Student: The target is the hydrogenase maturation nickel metallochaperone HypA from Chloroflexota.

Target sequence: MLDGNAIAGILYDLFSVEMTLAPVECAACGSISAVGRLLAFVESPGYVIRCPDCQGIIMRLAVTPGEIYLDVRGASYLCIPRKDQA

Starting nanobody, numbered sequentially along the chain: QVQLVESGGGLVQAGGSLRLSCAASGSTSSIGLVGWYRQAPGKQREVVATSDRKGNNVYADSVKGRFTISRDNDKNTVDLQMNNLKPEDTADYYCRAFQRGEHRGMISYWGQGTQVTVSS

Here is the predicted structure of the unmutated complex.
Amino acid sequence: MLDGNAIAGILYDLFSVEMTLAPVECAACGSISAVGRLLAFVESPGYVIRCPDCQGIIMRLAVTPGEIYLDVRGASYLCIPRKDQA
Amino acid sequence: QVQLVESGGGLVQAGGSLRLSCAASGSTSSIGLVGWYRQAPGKQREVVATSDRKGNNVYADSVKGRFTISRDNDKNTVDLQMNNLKPEDTADYYCRAFQRGEHRGMISYWGQGTQVTVSS
Repeated sequence: MLDGNAIAGILYDLFSVEMTLAPVECAACGSISAVGRLLAFVESPGYVIRCPDCQGIIMRLAVTPGEIYLDVRGASYLCIPRKDQA
Repeated sequence: QVQLVESGGGLVQAGGSLRLSCAASGSTSSIGLVGWYRQAPGKQREVVATSDRKGNNVYADSVKGRFTISRDNDKNTVDLQMNNLKPEDTADYYCRAFQRGEHRGMISYWGQGTQVTVSS
């Protein structure tokens, strides 16, 4: 069992910003956590990311040579910092 | 409705320490995640540290080992202890609280900020 730091690189590839401090709300129980504190489970070819409070799935990631598949149906909100808003 | 008021900012020499405090009032029972953010002149506002309701903390790489966030759910305060301060820590520091909104998901509130200046 890992934490959300295990997927930090993948999320950086997707969002082009550091995501470990990004707030996320669990759709199942309403708990608000930083992404870096979520529970991460290796599920080849990617990860299942679970809420630390209720263990409901918040995100799923699958990584292939050509694509990254992201399922966020278990996150009611993900607060993503923006880059280059000067 | 949540109001956040920061305090503790000021001028400090490099290598020094400063403790920021954020007091929350209003409808505070459903505050989940709290954090400290900062904005240096000419820069985008950035997250420095967060603390969830269970006391689990996450820090930006630039402050790890030097800053400590602490949260008191009974007093509705969140503090940021800043040690070994560097001139690059100079910024306006803002407290932010995230709350589950009914039916609409996550909402957040900002304080008005407190200035920290670190002289070389």

Tutor: All structures and outcomes here come from computational prediction, and none is measured in an experiment.

Student: What happens in the first step, with K54R, R96G and F98L?

Tutor: Together they are expected to reduce affinity sharply. In the starting binder, Lys54 forms a salt bridge with target Asp53, Arg96 grazes target Cys79, and Phe98 rests against target Pro23, Ile32 and Cys79. The variant has no reliable placement, so its contacts are unknown and the loss cannot be assigned to one substitution.

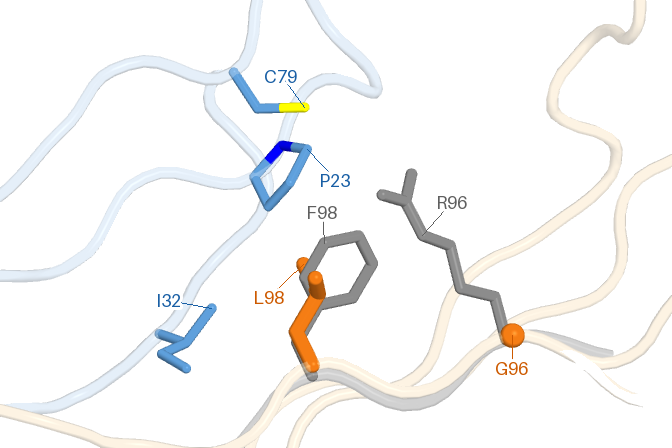
Binder substitutions F98L and R96G near target Pro23, Ile32 and Cys79, with old side chains gray, new ones orange and target residues blue. Dashes in these pictures mark polar contacts in a single prediction; some don't hold up in repeat predictions, and the text doesn't count them.

Student: What about G32A, R96V and F98Y, again on the starting design?

Tutor: That set is predicted to be strongly deleterious. Binder Gly32 only brushes target Ile32, and alanine adds a methyl group there. Tyrosine brings a hydroxyl to the nonpolar patch under Phe98, while valine removes the charge of Arg96. Any of these might matter, but no dependable complex emerges to tell them apart.

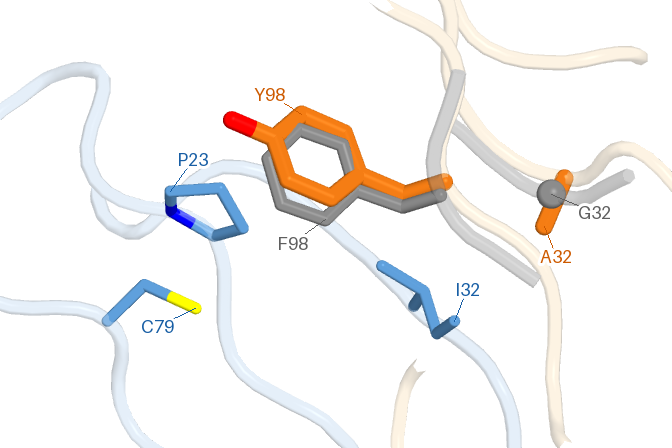
F98Y and G32A, shown with target Pro23, Ile32 and Cys79.

Student: How do G105K and M106L fare in CDR3?

Tutor: They are expected to reduce affinity. Binder Met106 lies against target Pro23, Ile32, Tyr77 and Cys79 and makes a backbone hydrogen bond to Glu25, while Gly105 skims target Glu25 and Tyr77. The new arrangement is uncertain. Branched leucine may fit less well than flexible methionine, or the loop may not accommodate lysine.

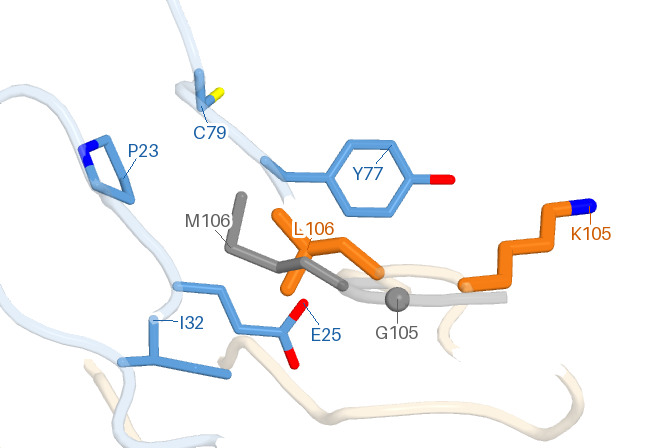
M106L and G105K beside target Pro23, Glu25, Ile32, Tyr77 and Cys79.

Student: And D52V alone?

Tutor: It is predicted to be deleterious, so the starting design remains the current lead. Asp52 in CDR2 has only marginal contact with target Ile32, and the valine variant cannot be placed with confidence. The contacts do not explain this loss.

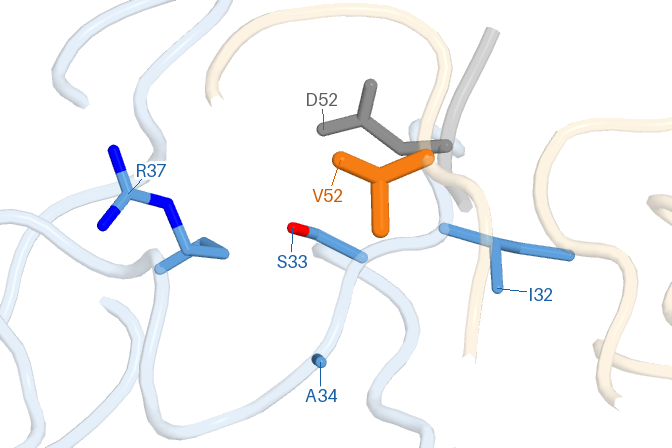
D52V with target Ile32, Ser33, Ala34 and Arg37.

Student: What does pairing R96L with R100K do?

Tutor: This step is expected to reduce affinity greatly. Binder Arg100 forms a salt bridge with target Glu25, hydrogen bonds to the backbone of Cys29 and leans on Gly30. Lysine keeps the charge but lacks arginine's broad hydrogen-bonding group. However, Arg96 changes too, and the variant's position is unresolved, so the cause stays open.

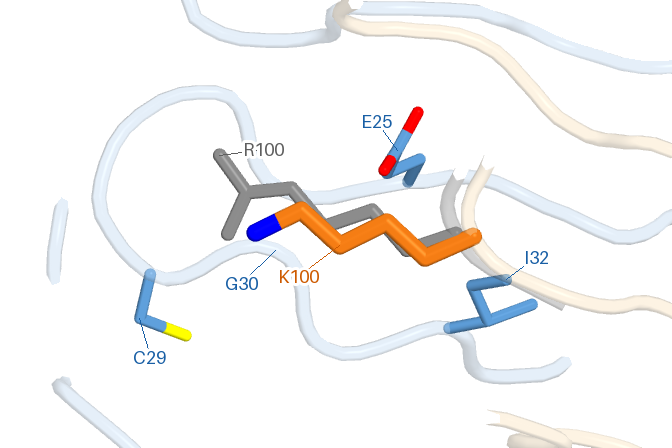
R100K near target Glu25, Cys29, Gly30 and Ile32.

Student: What about G32K, N56E and N57V?

Tutor: They are expected to enhance affinity, and this design becomes the current lead. Lys32 in CDR1 now lies along target Gly30 and Ile32, where glycine hardly reached. In CDR2, Glu56 replaces asparagine's hydrogen bond to target Arg37 with a salt bridge, while position 57 still only grazes that arginine. Elsewhere, binder Val58 gains contact with target Gly36, and Met106 trades target Cys79 for Val24. Added packing and charge pairing are both plausible reasons, though neither is isolated.

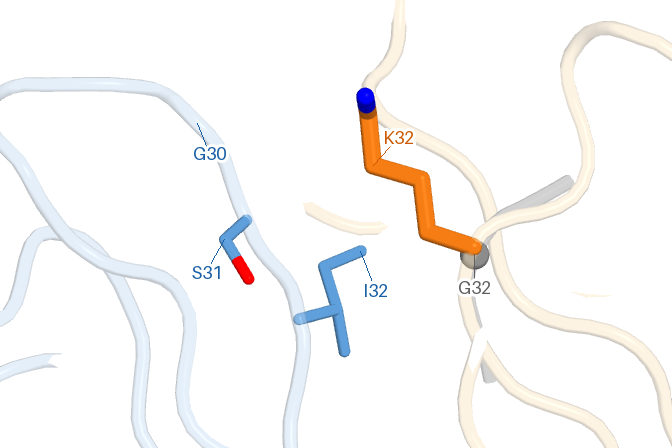
G32K alongside target Gly30, Ser31 and Ile32.

Student: On that new lead, what is the effect of R96Q?

Tutor: The substitution is predicted to be highly deleterious. Binder Arg96 makes only glancing contact with target Cys79, yet with glutamine there is no credible complex. Direct contact does not account for so large an effect. Arginine may instead support the shape of CDR3, and its loss could have contributed to the earlier setbacks involving this position.

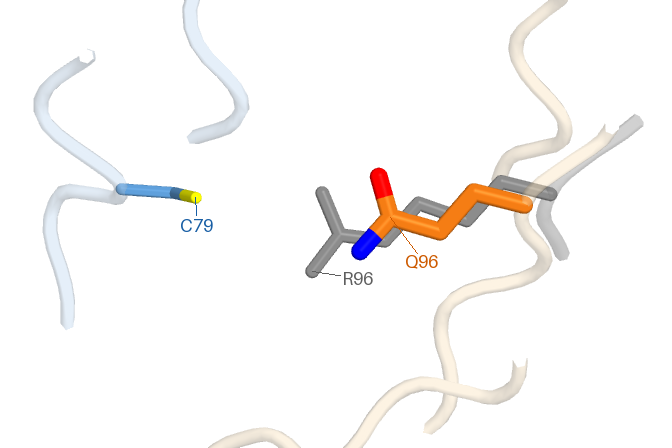
R96Q next to target Cys79.

Student: And F98L by itself?

Tutor: It is expected to reduce affinity substantially. In the current lead, Phe98 covers target Pro23 and Ile32, whereas the leucine variant has no trustworthy placement. Since leucine is also hydrophobic, the patch probably needs the size or flat face of the ring.

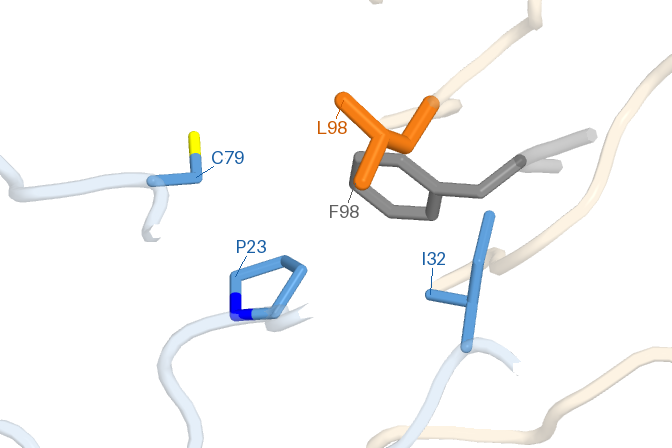
F98L against target Pro23, Ile32 and Cys79.

Student: What comes of E102G?

Tutor: This one is predicted to be beneficial and joins the current lead. Glu102 in CDR3 has no persistent target contact, but Gly102 makes a backbone hydrogen bond to target Tyr77. Neighbouring Gly101 also gains one to target Glu25. Glycine's flexibility may let the loop settle against these strand residues, and removing a negative charge may ease the approach to Glu25.

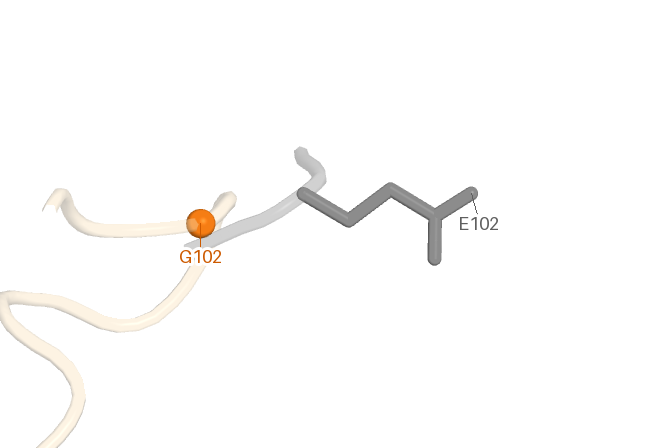
E102G, with the old binder laid onto the new pose and no target residue close enough to draw.

Student: How about D52F with V58F in CDR2?

Tutor: The pair is expected to reduce affinity severely. Binder Val58 nestles among target Leu21, Ala34, Gly36 and Arg37, while Asp52 lightly touches target Ile32, Ser33 and Arg37. Aromatic rings may overcrowd this region, although the variant's geometry is too uncertain to show it.

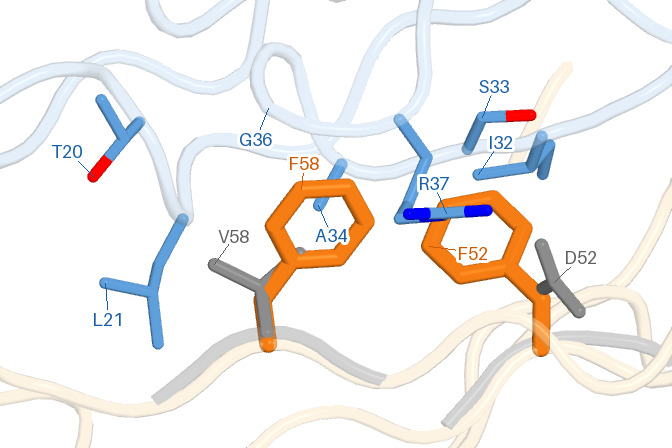
V58F and D52F laid onto the earlier design's pose, near target Leu21, Ile32, Ala34 and Arg37.

Student: What if R96G and F98L are combined on this lead?

Tutor: They are predicted to be strongly deleterious, with no well-defined complex. The binder loses the ring that covers target Pro23, Ile32 and Cys79, along with the arginine beside Cys79. This agrees with the losses from changing either position alone.

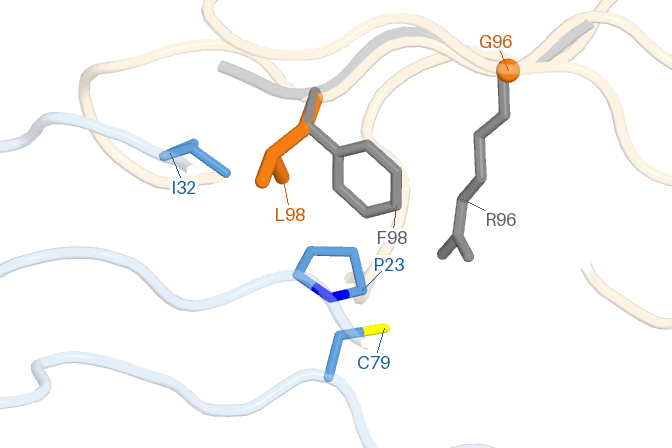
F98L and R96G overlaid on the earlier design's pose, with target Pro23, Ile32 and Cys79.

Student: Where do T50A, D52L and G101D take the design?

Tutor: This step is expected to reduce affinity markedly. Binder Thr50 just reaches target Leu21 and Ala34, Asp52 is similarly peripheral, and Gly101 has its backbone bond to target Glu25. Aspartate at 101 could repel that glutamate or restrict the loop. Without a reliable structure, the CDR2 substitutions remain suspects too.

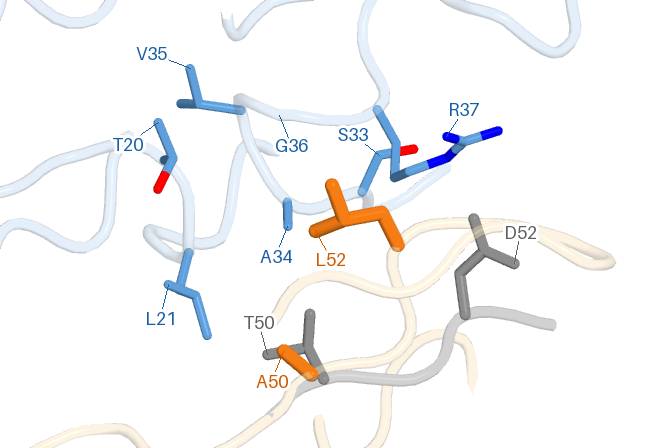
D52L and T50A placed on the earlier design's pose, near target Leu21, Ser33, Ala34 and Arg37.

Student: What about T50R, K54E and R96K?

Tutor: The combination is predicted to be very deleterious, and its contacts cannot be established. Binder Lys54 pairs with target Asp53 and hydrogen bonds to the backbone of Pro52, so glutamate would bring like charges together. Arginine at 50 adds bulk near target Leu21, and lysine may not reproduce the role of Arg96 despite keeping its charge.

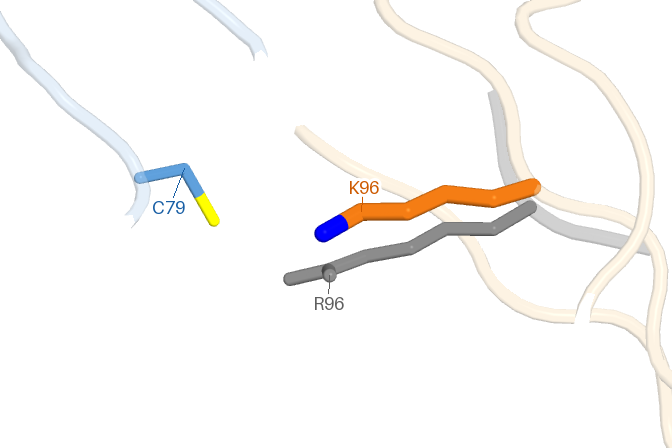
R96K superimposed on the earlier design's pose, beside target Cys79.

Student: And Y59S, R100Y and G101S?

Tutor: These are expected to reduce affinity by a wide margin. Binder Tyr59 only brushes target Leu21, but Arg100 and Gly101 both engage target Glu25, through a salt bridge and a backbone bond respectively. Tyrosine cannot supply the charge, and serine may constrain the loop. These are inferences, since the variant has no convincing placement.

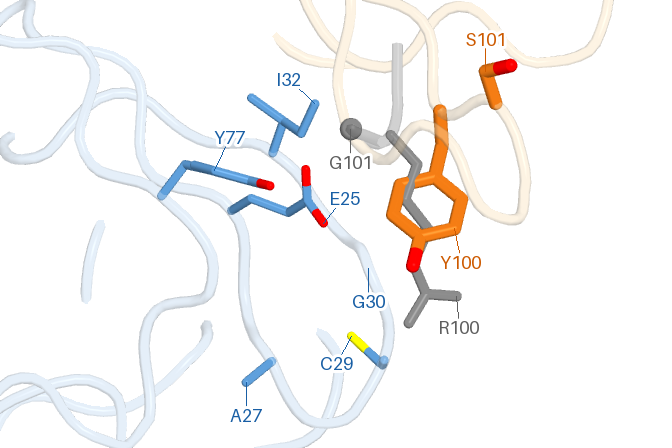
R100Y and G101S laid onto the earlier design's pose, with target Glu25, Cys29, Gly30 and Tyr77.

Student: What does R104F do?

Tutor: It is predicted to be neutral, and the current lead keeps Arg104. Either side chain at this CDR3 position makes only slight contact with target Tyr77. That such different residues fare alike suggests the side chain contributes little here.

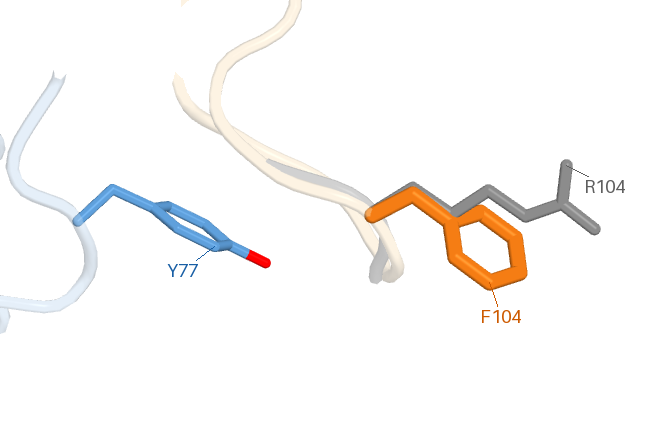
R104F near target Tyr77.

Student: How does L33R with G101S turn out?

Tutor: Together they are expected to reduce affinity steeply, leaving no dependable binding geometry. Leu33 in CDR1 sits against target Pro23, Ile32 and Ser33, so arginine would put a charge on a largely nonpolar surface. But G101S also appears in an earlier losing set, so L33R cannot take all the blame.

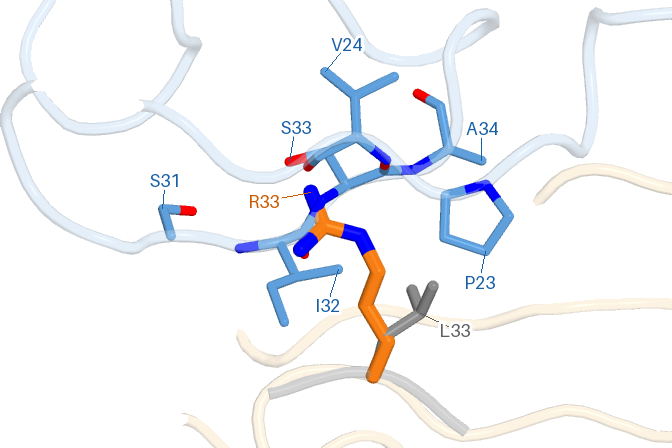
L33R overlaid on the earlier design's pose, among target Pro23, Ile32 and Ser33.

Student: What about Q99L and G105S?

Tutor: The pair is predicted to be beneficial, and both enter the current lead. Binder Gln99 grazes target Glu25 and Ile32, while Leu99 grazes only Ile32. Ser105 keeps the backbone hydrogen bond that Gly105 makes to target Tyr77, and binder Arg100 loses its packing against target Gly30. These contacts offer no clear reason for the gain.

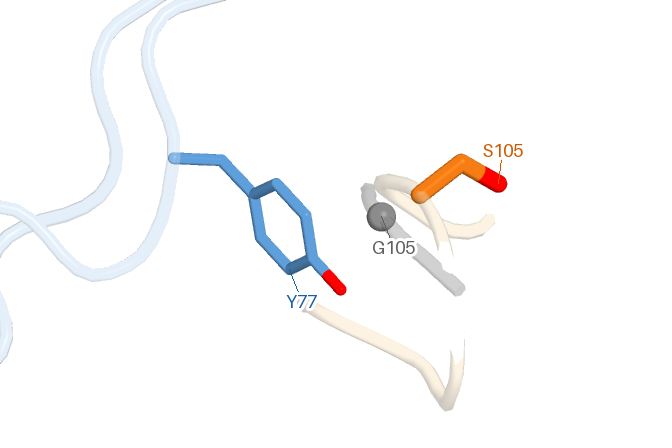
G105S beside target Tyr77.

Student: What follows from L33T, V57G and M106Y?

Tutor: They are expected to reduce affinity greatly. Binder Leu33 and Met106 share target Pro23 and Ile32, with Met106 also reaching Tyr77, while Val57 merely skims target Arg37. Threonine offers less nonpolar surface, tyrosine may be too bulky, and glycine could loosen CDR2. The variant's placement is too doubtful to choose among these.

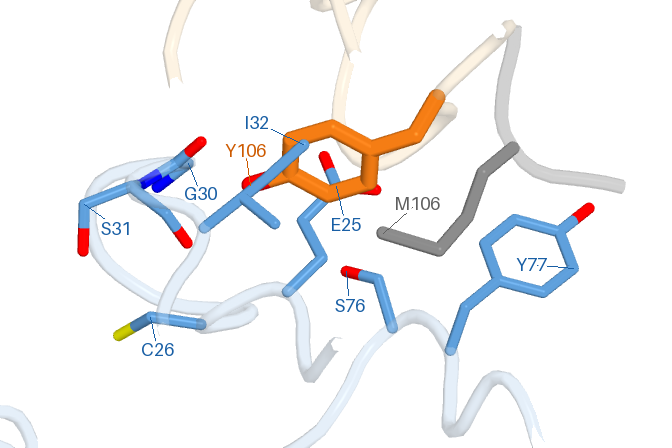
M106Y set on the earlier design's pose, near target Glu25, Ile32 and Tyr77.

Student: And K32Y, G102W and S105F?

Tutor: This set is predicted to be strongly deleterious, with no reliable complex. Binder Lys32 lies along target Gly30 and Ile32 and hydrogen bonds to the Gly30 backbone. Gly102 and Ser105 make backbone bonds to target Tyr77. Large aromatic side chains could obstruct these close approaches, though their separate effects are unknown.

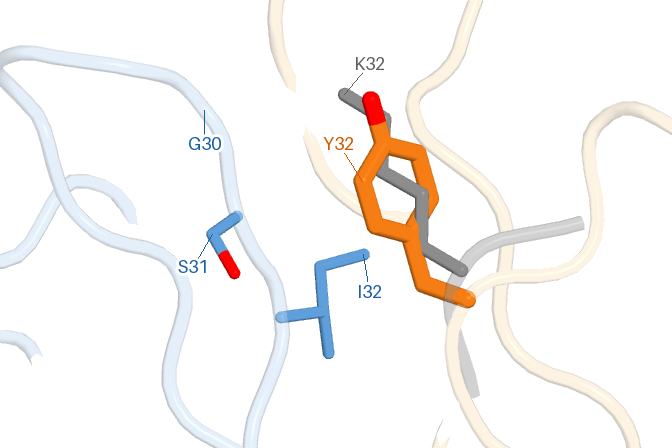
K32Y with target Gly30, Ser31 and Ile32.

Student: Which design is best overall?

Tutor: It is the one carrying G32K, N56E, N57V, Q99L, E102G and G105S. Together these are expected to enhance affinity greatly over the start, and the interface is predicted with confidence.

Final sequence: QVQLVESGGGLVQAGGSLRLSCAASGSTSSIKLVGWYRQAPGKQREVVATSDRKGEVVYADSVKGRFTISRDNDKNTVDLQMNNLKPEDTADYYCRAFLRGGHRSMISYWGQGTQVTVSS

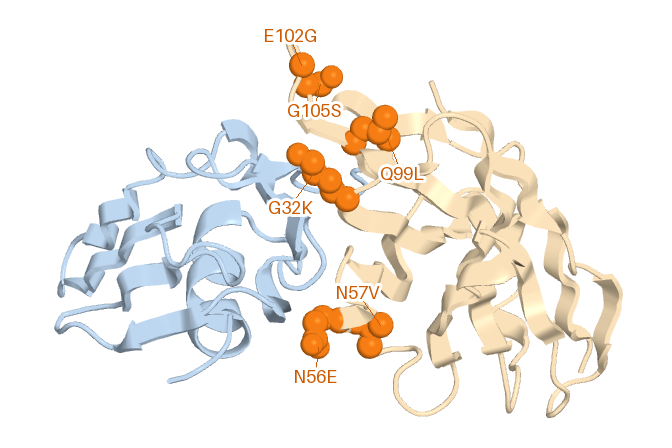
The whole final complex, with the target pale blue, the binder pale orange and side chains that differ from the start as orange spheres.

Student: So what does this target want from a binder?

Tutor: The predictions favor hydrophobic cover for target Pro23 and Ile32, supplied by binder Leu33, Phe98 and Met106. The evidence is clearest for Phe98, where even leucine falls far short. Binder Val47 and Val58 cover target Leu21. Around these patches, the best design matches charges, with Glu56 facing target Arg37 and Lys54 facing target Asp53, while Lys32 reaches target Gly30 and framework Gln44 bonds to the backbone of target Arg82 and Asp84.

In CDR3, they favor a backbone that can hydrogen bond to target Glu25 and Tyr77, using Gly101, Gly102, His103 and Ser105. They also favor keeping binder Arg96 and Asp52, which matter more than their faint contacts suggest, whereas position 104 tolerates phenylalanine. With less certainty, because the substitutions come in groups, they argue against bulky residues at binder positions 58, 102 and 105, charged or polar ones at 33, and acidic ones facing the target's Glu25 or Asp53.